User: The target is an addiction module toxin of the RelE/StbE family.

Target sequence: MMELHWTTHAIQDREAIYDYIEANNPSAALALDELFAEKAARLINQPSLGRPGRVPGTREWVAHQNYILVYDVVGRSVRMLRILHAARQWPP

Starting nanobody: QVQLVESGGGVVQPGRSLRLSCAASGFTIRNYITGWYRQAPGKQRELVAYILSYSDRTRYADSVKGRFTISRDNSKNTMYLQMNSLKPEDTAVYYCARIVSLDGDDNYWGQGTQVTVSS

A model of the two together, with the target as the first chain:
């Protein structure tokens, strides 16, 4: 059974995105955070939804027009590594 | 299937305390923003408190700040609302929710638990 894990960096990305949006629109912040959680949960059953990522061994899924989920699959775990704004350069 | 089940409501005198529980199933509670709403007779359902995903960061309606505390026990997949110094104005049906919007649209809701504060 596949498990979903959020790494420290991915949690920090979620929190930073939430805080940025909440400053002007708390409802939008909640909706987007729900979307990230729901999209990540789908990867348990469909880990190949993302494309091979910029970093070897990772996958990227454009789950929102402005945000990319970066993850990998190690053993029985889907690991959320980052949430990137689509215009952001990564890795630096 | 997302399910939320409230418990802990009842009839209490003003100044007393109650603790509400919300048992979640079909999702891991810490991964989502969850909280409590209430609806008094003849009024719109209103947000009471919510707790952010993964963190202990919380938000409260002004009317309950300092009296109510929201918390989460991830090992039991359960959220709580500790209600102290209860007032008659707190009388309402309390709903726990997995929150998608603050106004309640598209939220996942429990069935509610009645809290009545009367002398």
């Amino acid at each position: 059974m596949m498990e979903l894990h959020w790494t420290t960096h991915a949690i920090q990305d979620r929190e930073a995105i939430y805080d940025y949006i909440e400053a002007n629109n708390p409802s939008a912040a909640l909706a987007l955070d729900e979307l990230f959680a729901e999209k990540a949960a789908r990867l348990i059953n469909q880990p190949s939804l993302g494309r091979p990522g910029r970093v070897p061994g990772t996958r990227e899924w454009v789950a929102h027009q402005n945000y990319i989920l970066v993850y990998d699959v190690v053993g029985r775990s889907v690991r959320m590594l980052r949430i990137l704004h689509a215009a952001r350069q990564w890795p630096p | 299937q997302v399910q939320l089940v409230e418990s802990g409501g009842g009839v209490v005198q003003p100044g007393r305390s109650l603790r509400l529980s919300c048992a979640a199933s079909g999702f891991t509670i810490r991964n989502y923003i969850t909280g409590w709403y209430r609806q008094a007779p003849g009024k719109q359902r209103e947000l009471v408190a919510y707790i952010l995903s993964y963190s202990d960061r919380t938000r409260y309606a002004d009317s309950v700040k300092g009296r109510f505390t929201i918390s989460r026990d991830n090992s039991k997949n359960t959220m709580y609302l500790q209600m102290n110094s209860l007032k008659p104005e707190d009388t309402a049906v309390y709903y726990c929710a997995r929150i998608v919007s603050l106004d309640g649209d598209d939220n996942y809701w429990g069935q509610g638990t009645q809290v009545t504060v009367s002398s």

Reply: Every structure and outcome here is a model's prediction, and none is an experimental measurement.

User: The first trial is R to H at position 57, in CDR2, numbering straight along the chain. What happens?

Reply: The binder's R57 forms a salt bridge with target D19. With histidine, the design ranks far worse than the start and cannot be placed reliably on the target. Histidine is shorter and mostly uncharged, so it probably cannot maintain that pairing.

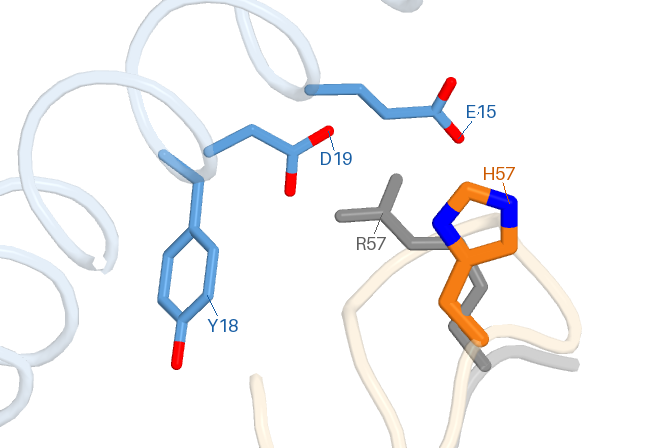
R to H at position 57, with the old side chain in gray, the new one in orange, and target E15, Y18 and D19 in blue. Dashes in these pictures mark polar contacts in a single prediction; some don't hold up in repeat predictions, and the text doesn't count them.

User: What about combining N to D at position 31, R to I at position 57 and V to L at position 100?

Reply: N31 in CDR1 makes a backbone hydrogen bond to target R14, and R57 pairs with D19. V100 in CDR3 rests against target E34 and shares a backbone hydrogen bond with A31. The predicted loss is large, and no dependable binding arrangement emerges. Removing the charge at 57 is a plausible cause, though the other mutations may contribute.

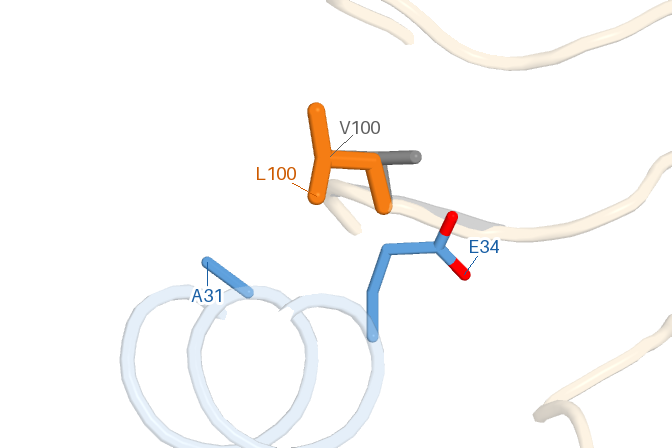
V to L at position 100, overlaid on the earlier design's pose beside target A31 and E34.

User: And Y to P at position 32, R to K at position 57 and Y to H at position 108?

Reply: Y32 in CDR1 lies against target E34 and A37 and hydrogen-bonds to E38. R57 pairs with D19, while Y108 in CDR3 grazes E34. This variant ranks worse.

K57 keeps the salt bridge and meets target E15, but P32 only brushes E34 and H108 has no lasting contact. Binder R98 loses its bridge to E38 and V100 leaves E34, despite new hydrogen bonds from Y50 to target Y18 and from S55 to E15. Losing the ring at 32 may matter most, but it is not tested alone.

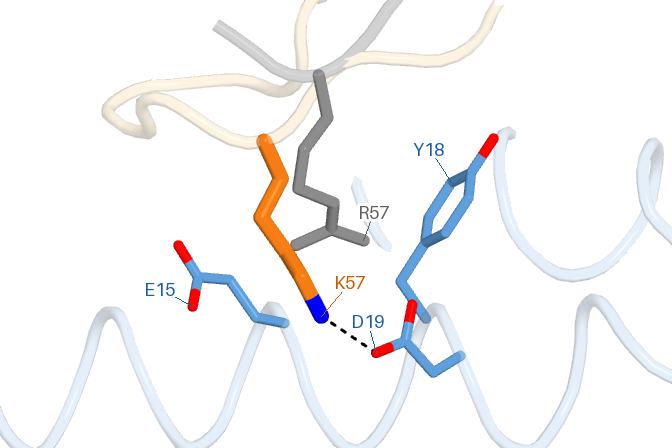
R to K at position 57, with target E15, Y18 and D19.

User: How does Y to F at position 50 fare?

Reply: Y50 in CDR2 skims target Y18, E22 and L30. The modelled interface improves, and this becomes the working design. F50 settles against L30, suggesting that in this setting the ring fits the nonpolar leucine more closely without its hydroxyl.

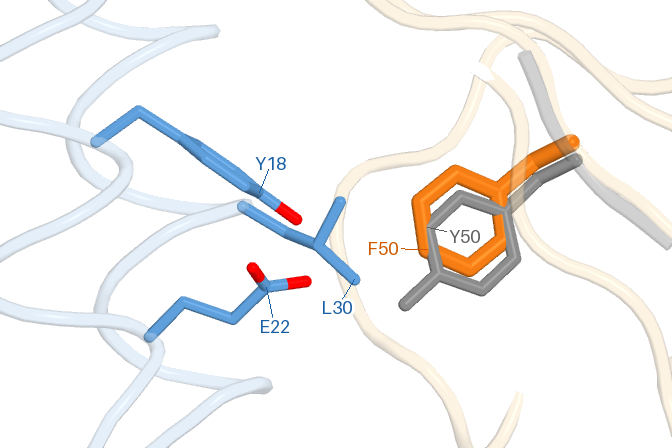
Y to F at position 50, with target Y18, E22 and L30.

User: What does V to N at position 100 do?

Reply: In the working design, V100 sits against target E34. The ranking is about the same, so valine stays. N100 contacts target A31 and shares a backbone hydrogen bond with it, while binder L102 gains a backbone hydrogen bond to S27. These gains may simply offset the lost contact.

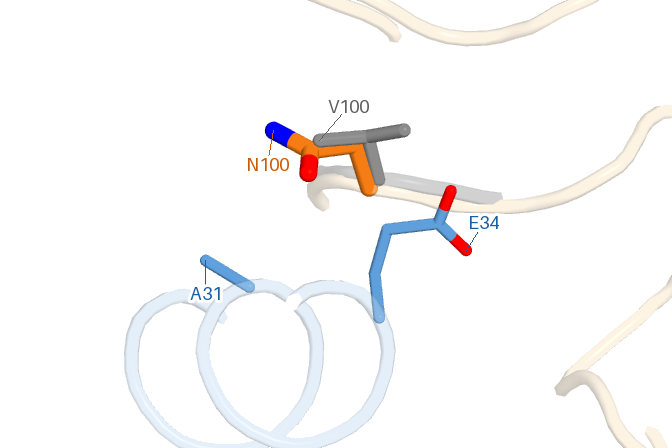
V to N at position 100, with target A31 and E34.

User: And N to I at position 31?

Reply: N31 makes its backbone hydrogen bond to target R14. The variant is predicted to bind more weakly. That bond survives, while binder F50 loses contact with target L30. A small polar residue may suit position 31 better, but the local contacts do not explain the result.

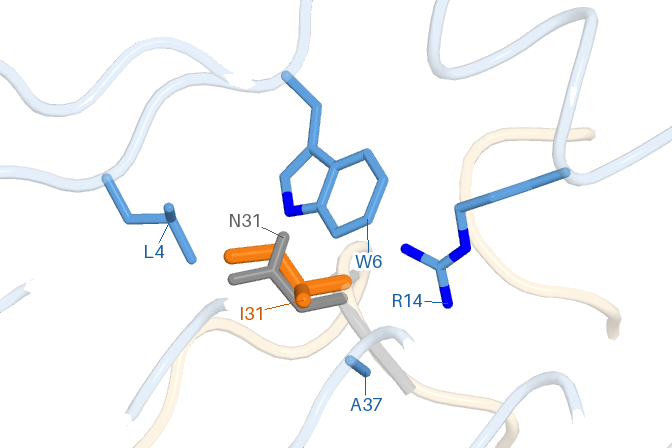
N to I at position 31, with target L4, W6, R14 and A37.

User: What comes of L to Y at position 52, R to H at position 98 and L to I at position 102?

Reply: L52 in CDR2 leans on target Y18. In CDR3, R98 forms salt bridges with target E34 and E38, and L102 touches L30. The modelled interface deteriorates sharply, leaving the binder's placement uncertain. Histidine probably cannot replace arginine's charge beside the glutamates, and tyrosine may crowd Y18, but the effects cannot be separated.

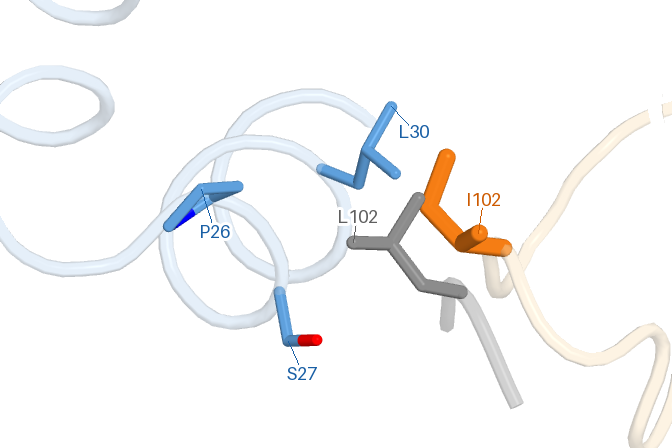
L to I at position 102, with target P26, S27 and L30.

User: What about Y to R at position 54?

Reply: Y54 in CDR2 nestles against target W6 and I11. The mutation is predicted to diminish binding greatly, and no reliable complex forms in the model. A flexible, charged side chain is probably a poor substitute for a ring on this hydrophobic patch, especially with the target's positive R14 nearby.

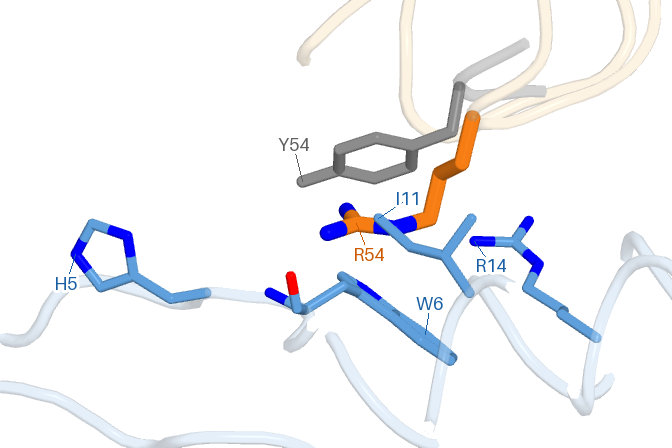
Y to R at position 54, overlaid on the earlier design's pose beside target H5, W6, I11 and R14.

User: How about I to Y at position 33?

Reply: I33 in CDR1 fits against target Y18, L30 and D33. Tyrosine ranks far worse. It keeps those partners, reaches E34 and hydrogen-bonds to D33, and binder R59 gains a bridge to D19. However, N31 loses its bond to target R14, and Y32 comes away from E34 and A37. The larger ring seems to make its contacts by displacing its neighbours in the loop.

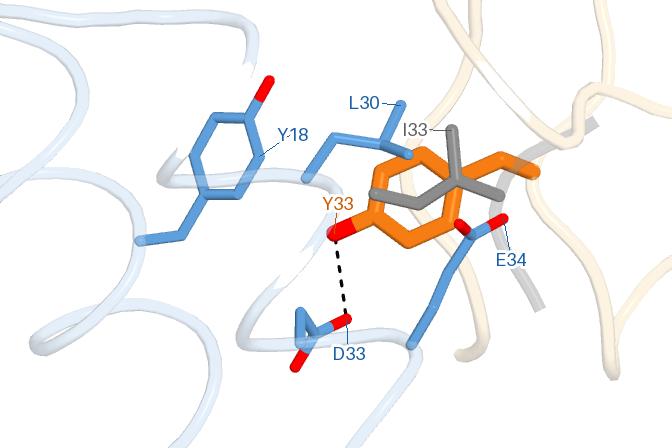
I to Y at position 33, with target Y18, L30, D33 and E34.

User: And Y to F at position 54?

Reply: Y54 covers target W6 and I11. Phenylalanine is predicted to boost binding, and it joins F50 in the working design. The ring keeps both partners and also lies against R14, although binder S53 loses its hydrogen bond to target D33. The patch appears to favor an aromatic ring and to have little use for the hydroxyl.

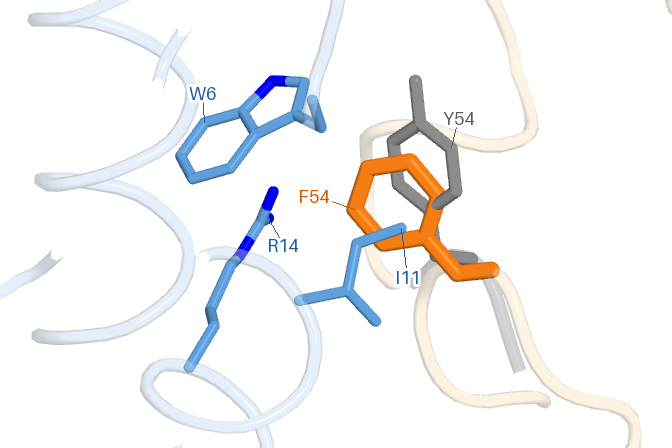
Y to F at position 54, with target W6, I11 and R14.

User: What happens with I to F at position 29, F to Y at position 50 and D to Y at position 106?

Reply: F50 touches target L30, whereas I29 in CDR1 and D106 in CDR3 have no consistent target partner. The result is a large predicted loss. Y50 still meets L30, the other new rings stay off the target, and S53 regains its bond to D33. The contacts do not account for this outcome, though altered loop shape is one possibility.

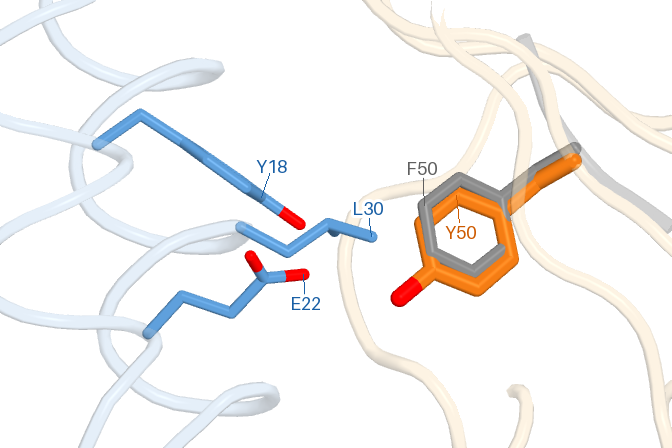
F to Y at position 50, with target Y18, E22 and L30.

User: What does R to W at position 59 bring?

Reply: R59 in CDR2 forms a salt bridge with target E22. The variant is predicted to bind much more weakly. W59 finds no stable partner and binder I99 loses target L30, although the bond from S53 to D33 returns. The likely cost is the charge pair, which a neutral ring cannot supply.

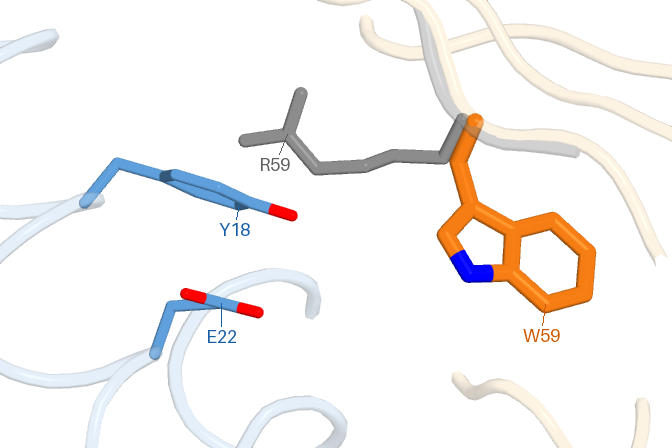
R to W at position 59, with target Y18 and E22.

User: And I to T at position 33, F to Y at position 50 and L to S at position 102?

Reply: All three touch target L30, with I33 also meeting Y18 and D33, and L102 meeting P26. The modelled interface deteriorates. T33 and Y50 keep L30 and hydrogen-bond to D33 and Y18 respectively, while S102 trades its nonpolar contacts for a hydrogen bond to S27. Taken together, the new polar bonds seem not to repay the lost hydrophobic cover.

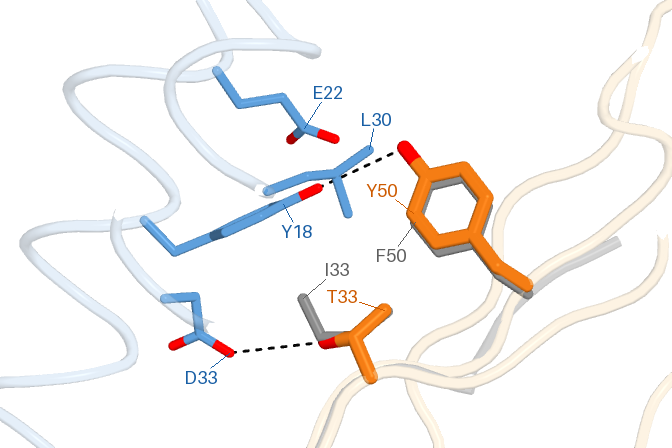
I to T at position 33 and F to Y at position 50, with target Y18, E22, L30 and D33.

User: How does N to D at position 31 do alone?

Reply: N31 has the backbone hydrogen bond to target R14. Predicted binding is essentially unchanged, and asparagine stays. D31 keeps the bond, though binder R98 loses its bridge to target E38. Aspartate's similar size and polarity may explain why it is tolerated better than isoleucine.

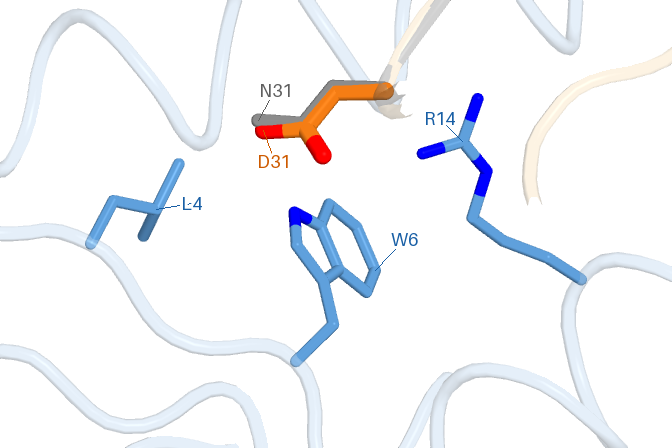
N to D at position 31, with target L4, W6 and R14.

User: What about S to G at position 55?

Reply: S55 in CDR2 makes only glancing contact with target E15. The variant ranks level with the working design and is not carried forward. Glycine has no persistent target contact, so the serine probably contributes little.

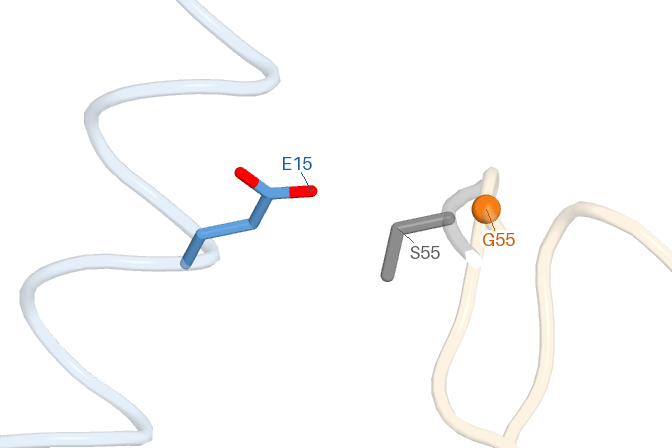
S to G at position 55, with target E15.

User: And F to Y at position 50, S to G at position 55 and I to P at position 99?

Reply: F50 and the CDR3 residue I99 both rest on target L30, while S55 brushes E15. The combination brings a predicted gain and becomes the working design. Y50 keeps L30 and G55 has no regular partner. P99 now lies against target E34, and V100 shifts from E34 to L30.

Proline may hold CDR3 in a better-fitting shape. That would agree with glycine being neutral alone and with phenylalanine's earlier advantage at 50, but no trial isolates proline, so the credit belongs to the combination.

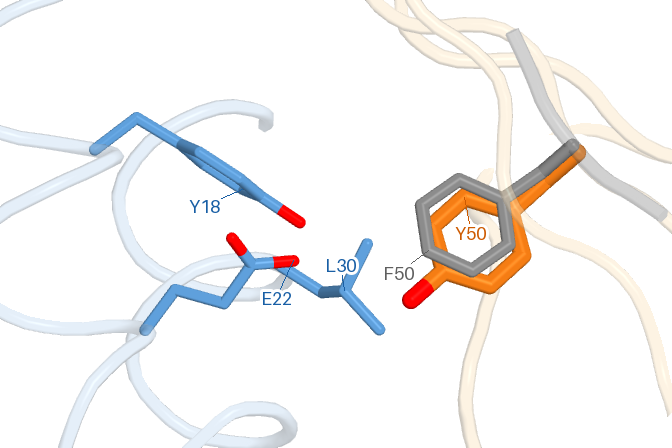
F to Y at position 50, beside target Y18, E22 and L30.

User: Which design is best overall?

Reply: It is this one: QVQLVESGGGVVQPGRSLRLSCAASGFTIRNYITGWYRQAPGKQRELVAYILSFGDRTRYADSVKGRFTISRDNSKNTMYLQMNSLKPEDTAVYYCARPVSLDGDDNYWGQGTQVTVSS

It carries Y to F at position 54, S to G at position 55 and I to P at position 99, with position 50 back to tyrosine. It ranks far better than the start, and its interface is predicted with confidence.

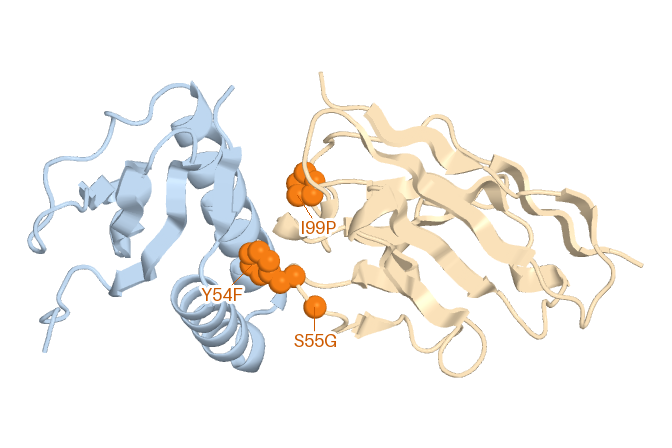
The whole final complex, with the target in pale blue, the binder in pale orange and the side chains that differ from the start as orange spheres.

User: What does this target want from a binder?

Reply: The predictions favor hydrophobic contact along the target's helices, flanked by positive charges. Binder I33, Y50, V100 and L102 gather around target L30, while I33 and L52 cover Y18. Phenylalanine is the best residue tried at 54, against target W6, I11 and R14. Y32 lies over target E34 and A37, and P99 also meets E34. Arginines at 57, 59 and 98 pair with the target's acids: R57 with D19, R59 with E22, and R98 with E34 and E38.

There is some latitude: asparagine or aspartate at 31, tyrosine or phenylalanine at 50 depending on context, serine or glycine at 55, and valine or asparagine at 100. The predictions argue against removing the positive charges, or placing arginine at 54, a bulky ring at 33 or isoleucine at 31. They also suggest that extra hydrogen bonds are a poor trade when they cost hydrophobic cover or displace neighbouring residues.